Scientist: A lysine on one loop of our target, a glycoside hydrolase family 23 protein from Hypocreales, sits ringed by acidic side chains from a 94-residue minibinder.

The target sequence is: MKFSFASLLACAGLATALPSSVISSTELSAPEGVNIESRSTNGNVTDKGIARFDNGNIWDGQGNGTDSYKLYLGNGTTAAGWPSIESWVSFGNMFENYKLTIQWACQNLNWRLPNNNDDEIEAIYNGIQLAANATGVDHRFILAVIMQESHGCPRVNTTNLGVRNPGLMQNHNGDASCNDNKKLTTPCPTSTIHKMIMEGTAGTSSGAGLSHCINESGRSDVSDYYRAARIYNSGSLSKTGDLQSNIATHCYASDIANRLTGWVYAKSTCTCDTDPKSCNVSKN

The starting binder is: MSEEERAEARRRLQLGIKGVNMLVKAVFAAKGRKLKGADVEIVIEEGILRVEMEIAPSGEEITVEVPIPDDLFDEEAANRFFEELREKLEELLG

Structure prediction before any mutation:
Amino acid sequence: MKFSFASLLACAGLATALPSSVISSTELSAPEGVNIESRSTNGNVTDKGIARFDNGNIWDGQGNGTDSYKLYLGNGTTAAGWPSIESWVSFGNMFENYKLTIQWACQNLNWRLPNNNDDEIEAIYNGIQLAANATGVDHRFILAVIMQESHGCPRVNTTNLGVRNPGLMQNHNGDASCNDNKKLTTPCPTSTIHKMIMEGTAGTSSGAGLSHCINESGRSDVSDYYRAARIYNSGSLSKTGDLQSNIATHCYASDIANRLTGWVYAKSTCTCDTDPKSCNVSKN
Amino acid sequence: MSEEERAEARRRLQLGIKGVNMLVKAVFAAKGRKLKGADVEIVIEEGILRVEMEIAPSGEEITVEVPIPDDLFDEEAANRFFEELREKLEELLG
């Protein structure tokens, strides 16, 4: 192996595939001296009806929910059986229920990675609250994505297969990292953890965050979040609108929905890899 | 394959599909077109990667097929793959 698929997309192929580029290059040339990352903080959720941003209320849901897993298939709507937003757990309980997982996340991924200390755990909590406040992205959704992507380990290494996908949220073209080319930073600084979460939520000048995925999803009901999870993971929606189809991690959106309703330790019932026909993902 | 090799292959596949979808979205944006959704399919028997797209709001479906490189993680092979994909997309979208 020499170079990765994603590396070449970011460096050569993607750059040449965007001759007038989607937006960023034009805006970058206008304001000399302005930090490009400051524009990515304009990654606000634009639909006021879907922006769940009252960060002062961490008791904003159904308590702890239930630690169980239900396989969700289809387009993310309540009509398709997906959980309503009224069934989501409260942020405070959700974070507390994941705290032990976050504490041990690094060693559970790789025994050589040092676990989080208390300051790092606190930085994750505060980083979520700051990003939600800045963008209007629901703090529970941010936490669910962090748990899905890294389990809360700020030292995961997923970059270097092309476009950087670093840190807690594994966001496309992220800058912040505490494990860059196997150079670990332990403890991961508070400012770095906050930046990881802000970049994954608000995006960067060259990479979409959760807010952009929510806006691209373009729905005014709870399916907006489940569709956004699919877009965040895979880059696009499917033609059919099914969230499990034509992606490598078939149950990504289902996992997010379960985390939002209390799933912490229960065994996943996702059958999409072991029995693709049960998920309507078997294609010849 | 070992479990470690299988997990790495899955991660690479995930990144590859994301890269294809991001390229599709970038080309649609450059052409002023709206994408409703895209489905990436790997057709091993034919040695191709197929991208099936639905254009919004018309609902028109278009398809692009590109040969799967033997080693997508080789820089030269990946460059050829993505450049061919981009060119075919641009031709179909006008």
């Amino acid at each position: 192996m020499k170079f990765s698929f994603a590396s070449l997309l970011a460096c050569a192929g993607l750059a040449t595939a965007l001759p007038s580029s989607v937006i960023s290059s034009t805006e970058l040339s206008a304001p000399e001296g302005v930090n490009i990352e400051s524009r990515s903080t304009n990654g606000n959720v634009t639909d006021k009806g879907i922006a769940r941003f009252d960060n002062g209320n961490i008791w904003d849901g159904q308590g702890n929910g239930t630690d169980s897993y239900k396989l969700y298939l289809g387009n993310g709507t309540t009509a398709a059986g997906w959980p309503s937003i009224e069934s989501w757990v409260s942020f405070g309980n959700m974070f507390e229920n994941y705290k032990l997982t976050i504490q041990w996340a690094c060693q559970n991924l790789n025994w050589r990675l040092p676990n989080n200390n208390d300051d790092e755990i606190e930085a994750i909590y505060n980083g979520i609250q700051l990003a939600a406040n800045a963008t209007g992205v629901d703090h529970r959704f941010i936490l669910a994505v962090i748990m899905q992507e890294s389990h809360g380990c700020p030292r995961v290494n997923t970059t270097n297969l092309g476009v950087r996908n670093p840190g807690l949220m594994q966001n496309h073209n992220g800058d912040a990292s505490c494990n860059d080319n196997k150079k670990l930073t332990t403890p991961c600084p508070t400012s770095t953890i906050h930046k990881m979460i802000m970049e994954g939520t608000a995006g960067t000048s060259s990479g979409a965050g959760l807010s952009h995925c929510i806006n691209e999803s373009g729905r005014s009901d709870v399916s907006d979040y489940y569709r956004a999870a699919r877009i965040y993971n895979s880059g696009s929606l499917s033609k059919t609108g099914d969230l499990q189809s034509n992606i490598a991690t078939h149950c990504y959106a289902s996992d997010i929905a379960n985390r939002l309703t209390g799933w912490v330790y229960a065994k996943s019932t996702c059958t999409c890899d072991t029995d693709p026909k049960s998920c309507n993902v078997s294609k010849n | 394959m070992s479990e470690e090799e299988r997990a790495e292959a899955r991660r690479r596949l995930q990144l590859g599909i994301k890269g294809v979808n991001m390229l599709v979205k970038a080309v649609f944006a450059a052409k002023g077109r709206k994408l409703k959704g895209a489905d990436v399919e790997i057709v091993i028997e034919e040695g191709i990667l197929r991208v099936e797209m639905e254009i919004a709001p018309s609902g028109e479906e278009i398809t692009v097929e590109v040969p799967i490189p033997d080693d997508l993680f080789d820089e030269e092979a990946a460059n050829r793959f993505f450049e061919e994909l981009r060119e075919k997309l641009e031709e179909l979208l006008g």

How do they fit together?

Colleague: Every structure and binding effect here is a computational prediction, with no experiment behind it. That lysine is the target's Lys239, met by Asp39, Glu52, Glu54 and Glu61 on the binder's strands. The binder's first helix supplies most other contacts, with Lys18, Asn21 and Lys25 hydrogen bonding to the target's backbone.

Scientist: Is the variant with leucine in place of Ile68 a stronger binder than the starting design?

Colleague: No, it is predicted to be weaker. Neither residue keeps a contact with the target from this binder loop, so local contacts don't explain it. The binder shifts, gaining some contacts but losing the salt bridge from its Arg10 to target Asp273. The start remains the working design.

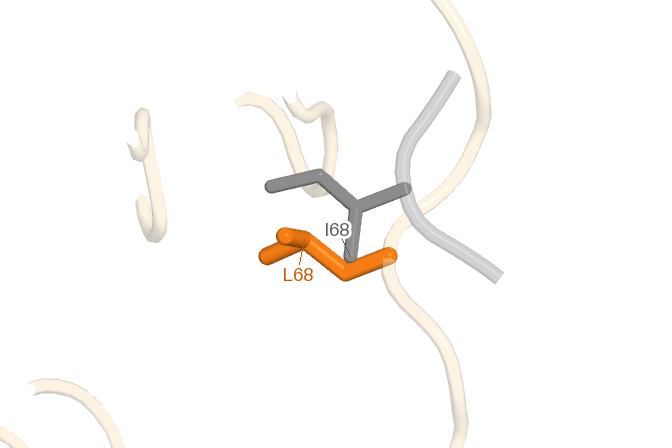
Leucine (orange) in place of Ile68 (gray), with no target residue, otherwise blue, near enough to draw. Here and below, any dashes link polar atoms that lie close in one sampled model; the discussion ignores those that don't recur across predictions.

Scientist: Does tryptophan in place of Glu76 disrupt association with the target?

Colleague: Yes, predicted association suffers, and the glutamate stays. It sits on the binder's second helix with no lasting target contact, and the tryptophan variant cannot be placed reliably on the target, so the cause is unclear.

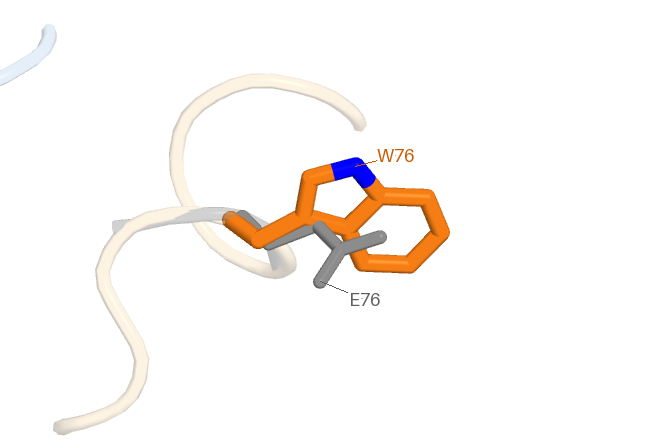
Tryptophan in place of Glu76, overlaid on the earlier design's pose, with no target residue near enough to draw.

Scientist: True or false: with tryptophan in place of Glu75, the binder no longer binds as well as the working design.

Colleague: True, it is predicted to bind far less well, and is dropped. Glu75, on the same binder helix, also lacks a steady partner, and again the variant's placement is uncertain. A bulky aromatic ring may be a poor substitute for a charge here, but no contact demonstrates that.

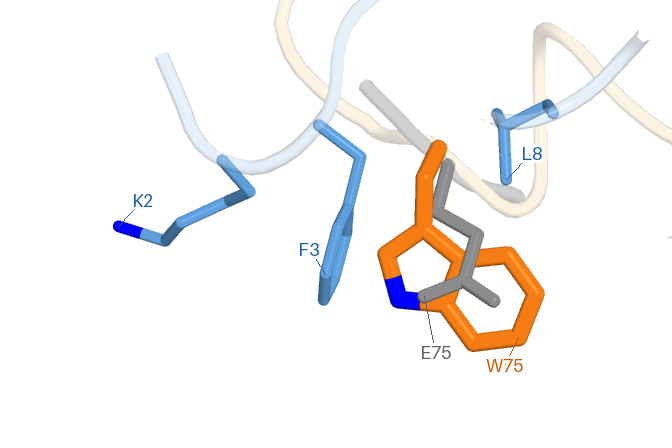
Tryptophan in place of Glu75, overlaid on the earlier design's pose, with target Lys2, Phe3 and Leu8.

Scientist: Does glutamine in place of Val40 make a stronger binder?

Colleague: Yes, stronger by prediction. On the binder's first strand, valine only grazes target Asn246. Glutamine hydrogen bonds to it through its own backbone and rests against target Ile247. As the binder shifts, its Gln14 also engages Ile247, although the salt bridge to target Asp273 goes. The longer, polar side chain plausibly suits a loop that mixes polar and nonpolar groups. Gln40 joins the working design.

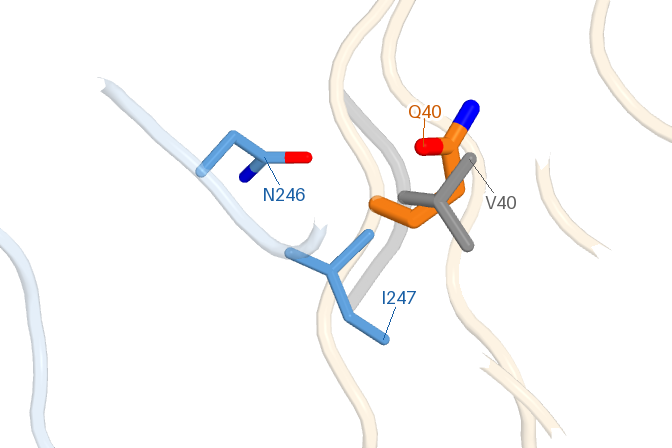
Glutamine in place of Val40, with the old binder overlaid on the new pose, beside target Asn246 and Ile247.

Scientist: Do valine in place of Met22 and glutamate in place of Asn79 together disrupt association?

Colleague: No, computed association is about the same. On the first helix, valine lies against target His172 as methionine does. On the second, asparagine merely brushes target Glu27, and glutamate has no regular partner. Little changes at either spot, and neither mutation is kept.

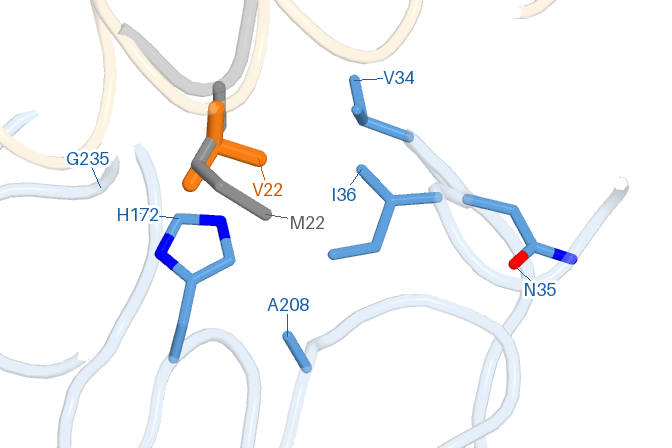
Valine in place of Met22, with target residues including Val34, His172 and Gly235.

Scientist: True or false: with glutamate in place of Asp39, binding falls below that of the working design.

Colleague: True, far below in the prediction. Aspartate on the first strand hydrogen bonds to target Ser238 and the backbone of Lys239. Glutamate keeps the latter bond but loses the former, and the backbone pairing of binder Ala38 with target Leu237 also breaks. The charge is identical, so the extra methylene probably spoils a close fit. Asp39 stays.

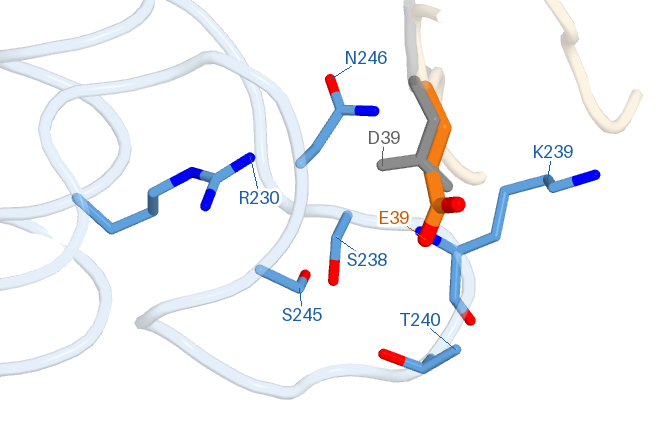
Glutamate in place of Asp39, with target residues including Ser238, Lys239 and Asn246.

Scientist: Is the variant with leucine in place of Gln40 a stronger binder?

Colleague: No, it is expected to be much weaker. The backbone bond to target Asn246 survives, but both this position and binder Gln14 lose hold of target Ile247. Since valine and leucine both trail glutamine, its reach or its amide seems to matter more than hydrophobicity. Gln40 is retained.

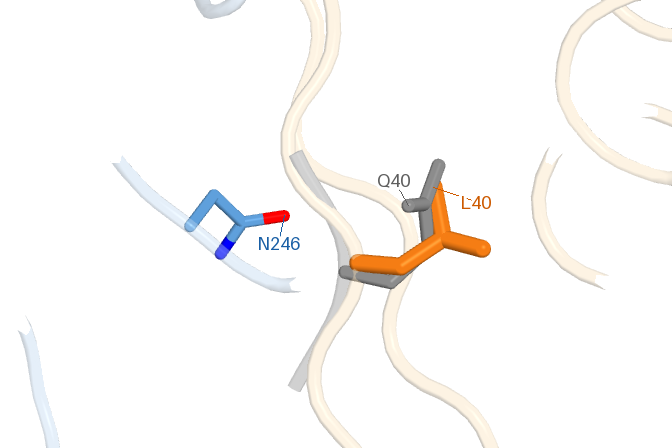
Leucine in place of Gln40, with the old binder overlaid on the new pose, beside target Asn246.

Scientist: Does aspartate in place of Glu75 disrupt association?

Colleague: No, modelled association is essentially unaffected. Aspartate just reaches target Lys2, whereas glutamate has no firm contact. Set beside the tryptophan result, this suggests that the position tolerates either acid but not a large aromatic. The working design keeps Glu75.

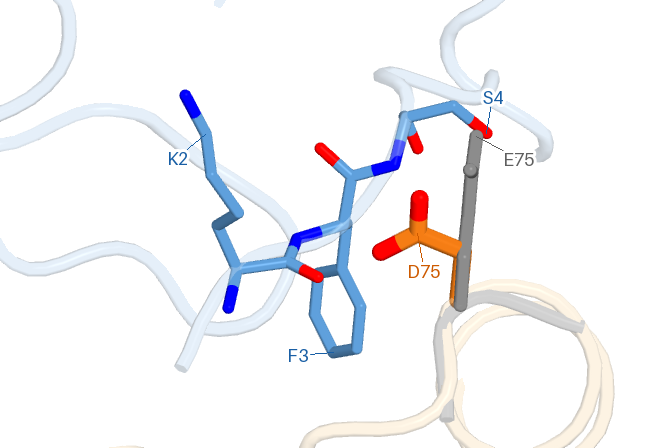
Aspartate in place of Glu75, with the old binder overlaid on the new pose, near target Lys2, Phe3 and Ser4.

Scientist: True or false: with leucine in place of Ile68, now alongside Gln40, the binder falls short of the working design.

Colleague: False; it is predicted to bind better now, and Leu68 is carried forward. Neither loop residue holds the target directly, but the binder shifts and its Gln14 settles against target Ala248. The effect is presumably indirect, and it shows that one mutation can rank differently in different backgrounds.

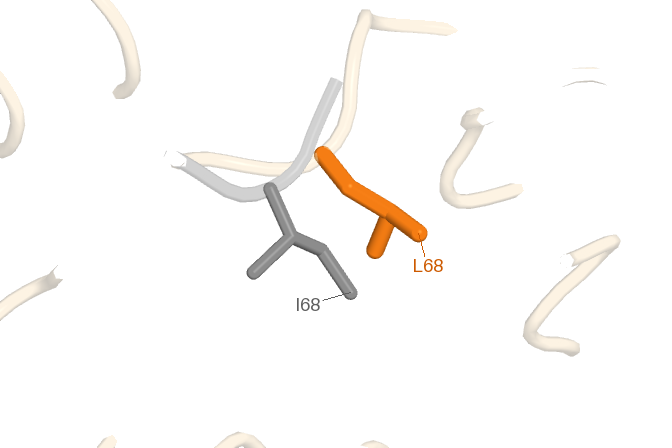
Leucine in place of Ile68, with no target residue close enough to appear.

Scientist: Does aspartate in place of Phe82 give a stronger binder?

Colleague: No, a far weaker one by prediction, so Phe82 stays. On the second helix, phenylalanine lightly touches target Leu161. Aspartate gains a hydrogen bond to the backbone of target Gly162, but binder Ile17 leaves target Ile247, and binder Asp39 loses its bonds to target Ser238 and Lys239. The ring may support the binder's own packing, which a small charged group would do poorly.

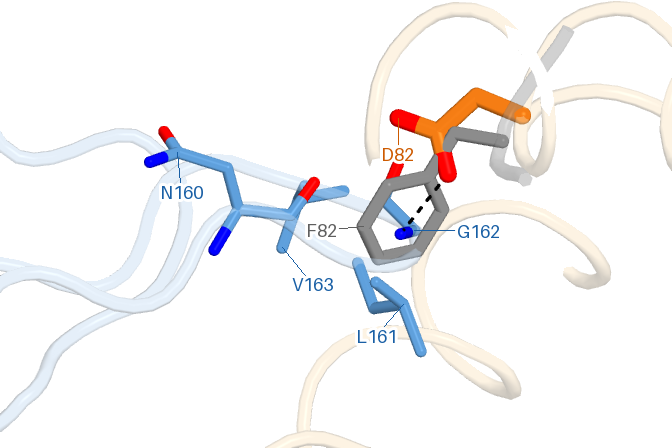
Aspartate in place of Phe82, with the old binder overlaid on the new pose, beside target Asn160, Leu161, Gly162 and Val163.

Scientist: Do tyrosine in place of Gln14 and asparagine in place of Ile17 disrupt association?

Colleague: Yes, severely in the prediction, and both are discarded. On the binder's first helix, Gln14 hydrogen bonds to the backbone of target Ile247 and Ala248, while Ile17 lies against target Ser234 and Ile247. Their replacements make only glancing contact. Losing either the amide's bonds or the nonpolar packing could hurt, and the blame can't be divided.

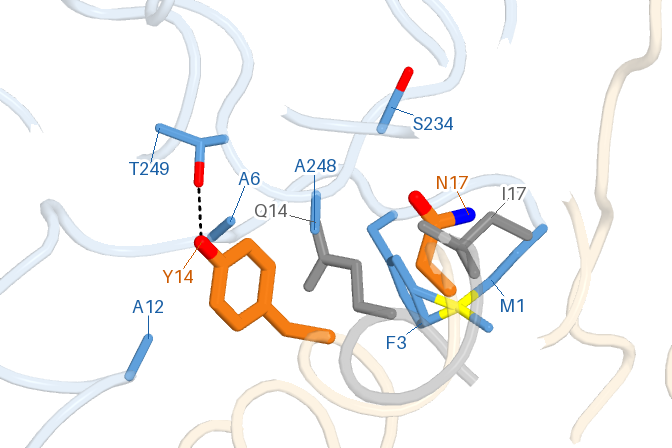
Tyrosine in place of Gln14 and asparagine in place of Ile17, with target residues including Ser234, Ala248 and Thr249.

Scientist: True or false: with leucine in place of Gly16 and lysine in place of Arg86, the binder no longer binds as well.

Colleague: False; computed binding is far better, and both enter the working design. Glycine on the first helix hardly reaches target Leu161, whereas leucine nestles against it. On the second helix, arginine skims target Glu27 and lysine has no stable contact. Binder Ala9 and Leu13 also pick up target Phe3 and Leu8, though binder Gln14 gives up its bonds to target Ile247 and Ala248. Burying leucine against leucine is an attractive explanation, but no variant separates the two mutations.

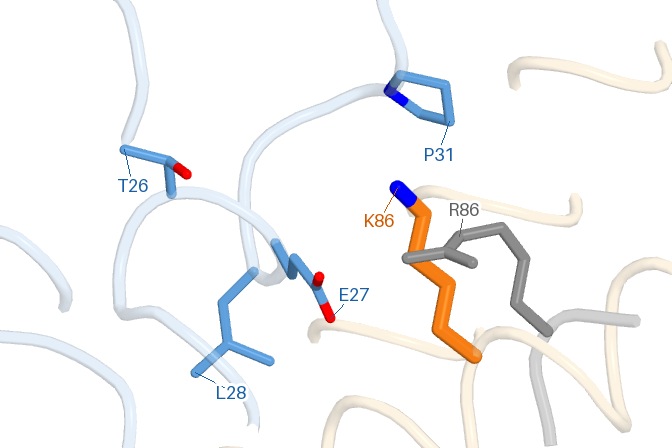
Lysine in place of Arg86, with target Thr26, Glu27, Leu28 and Pro31.

Scientist: Is the variant with serine in place of Gly37 and arginine in place of Ile42 a stronger binder?

Colleague: No, it is predicted to be weaker, and neither first-strand mutation is kept. Glycine and serine both make only faint contact around target Lys239. Isoleucine, however, sits against target Phe5, Leu9 and Ile247, while arginine only grazes target Lys283 and Asn284. A charge probably suits that oily patch badly, though serine may contribute.

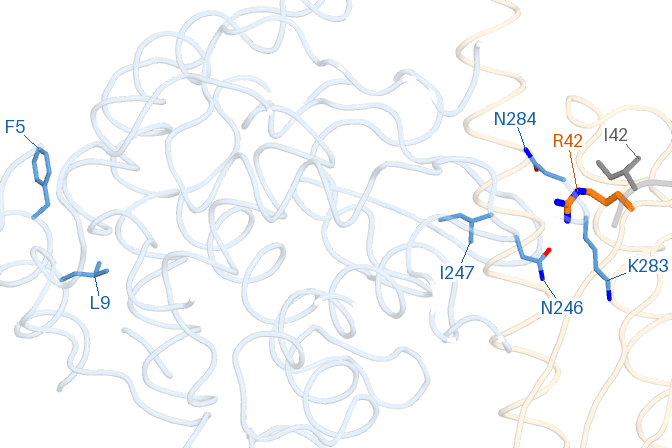
Arginine in place of Ile42, with target residues including Phe5, Leu9, Ile247 and Asn284.

Scientist: Does glutamate in place of Leu15 disrupt association?

Colleague: Yes, predicted association is greatly disrupted, so Leu15 stays. From the first helix, leucine fits against target Thr159, Leu161 and Asn165. Glutamate instead meets target Pro19 and Ser20, and binder Leu16 and Phe82 lose target Leu161 and Gly162. Burying a carboxylate against that loop is likely too costly.

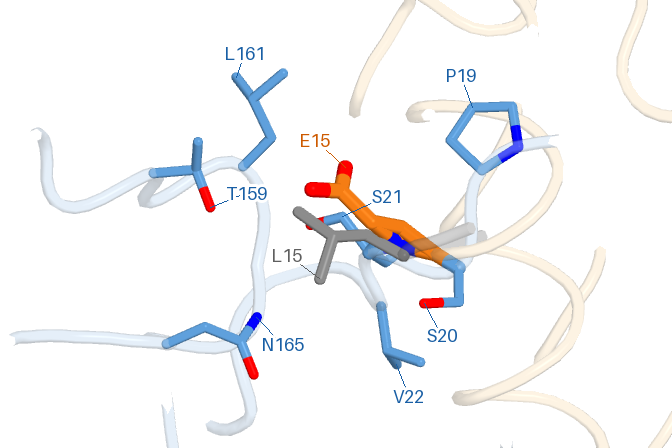
Glutamate in place of Leu15, with target residues including Pro19, Ser20, Thr159 and Leu161.

Scientist: Which design ranks best overall?

Colleague: The one carrying Leu16, Gln40, Leu68 and Lys86. It is predicted to bind far better than the start, with a confidently modelled interface.

Its sequence is: MSEEERAEARRRLQLLIKGVNMLVKAVFAAKGRKLKGADQEIVIEEGILRVEMEIAPSGEEITVEVPLPDDLFDEEAANRFFEELKEKLEELLG

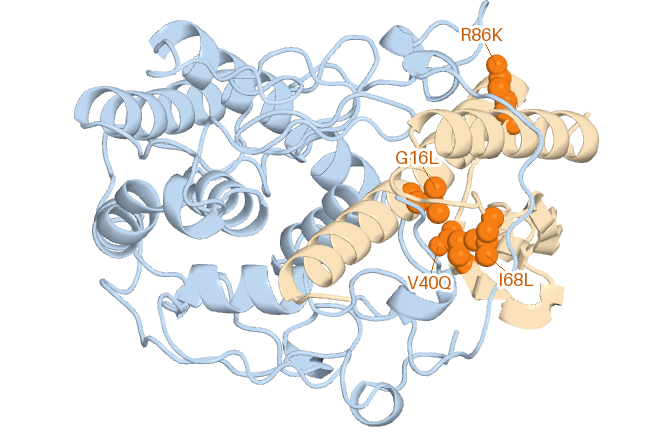
The whole final complex, with the target pale blue, the binder pale orange and side chains that differ from the start as orange spheres.

Scientist: So what does this target want from a binder?

Colleague: The predictions favor nonpolar side chains at two patches: binder Leu15 and Leu16 against target Leu161, and binder Ile17 and Ile42 against target Ile247. Polar groups carry much of the rest. Binder Gln14, Lys18, Asn21 and Lys25 bond to the target's backbone from Tyr232 to Gly235, while acids surround target Lys239. On the binder's first strand, the preference is for short aspartate at 39 and glutamine at 40. Phenylalanine at 82 is favored over aspartate, and leucine at 68 once Gln40 is present.

The predictions argue against acids at binder positions 15 and 82, a longer acid at 39, valine or leucine at 40, and tryptophan at 75 or 76. Less certainly, because the mutations come in pairs, they also disfavor tyrosine at 14, asparagine at 17 and arginine at 42.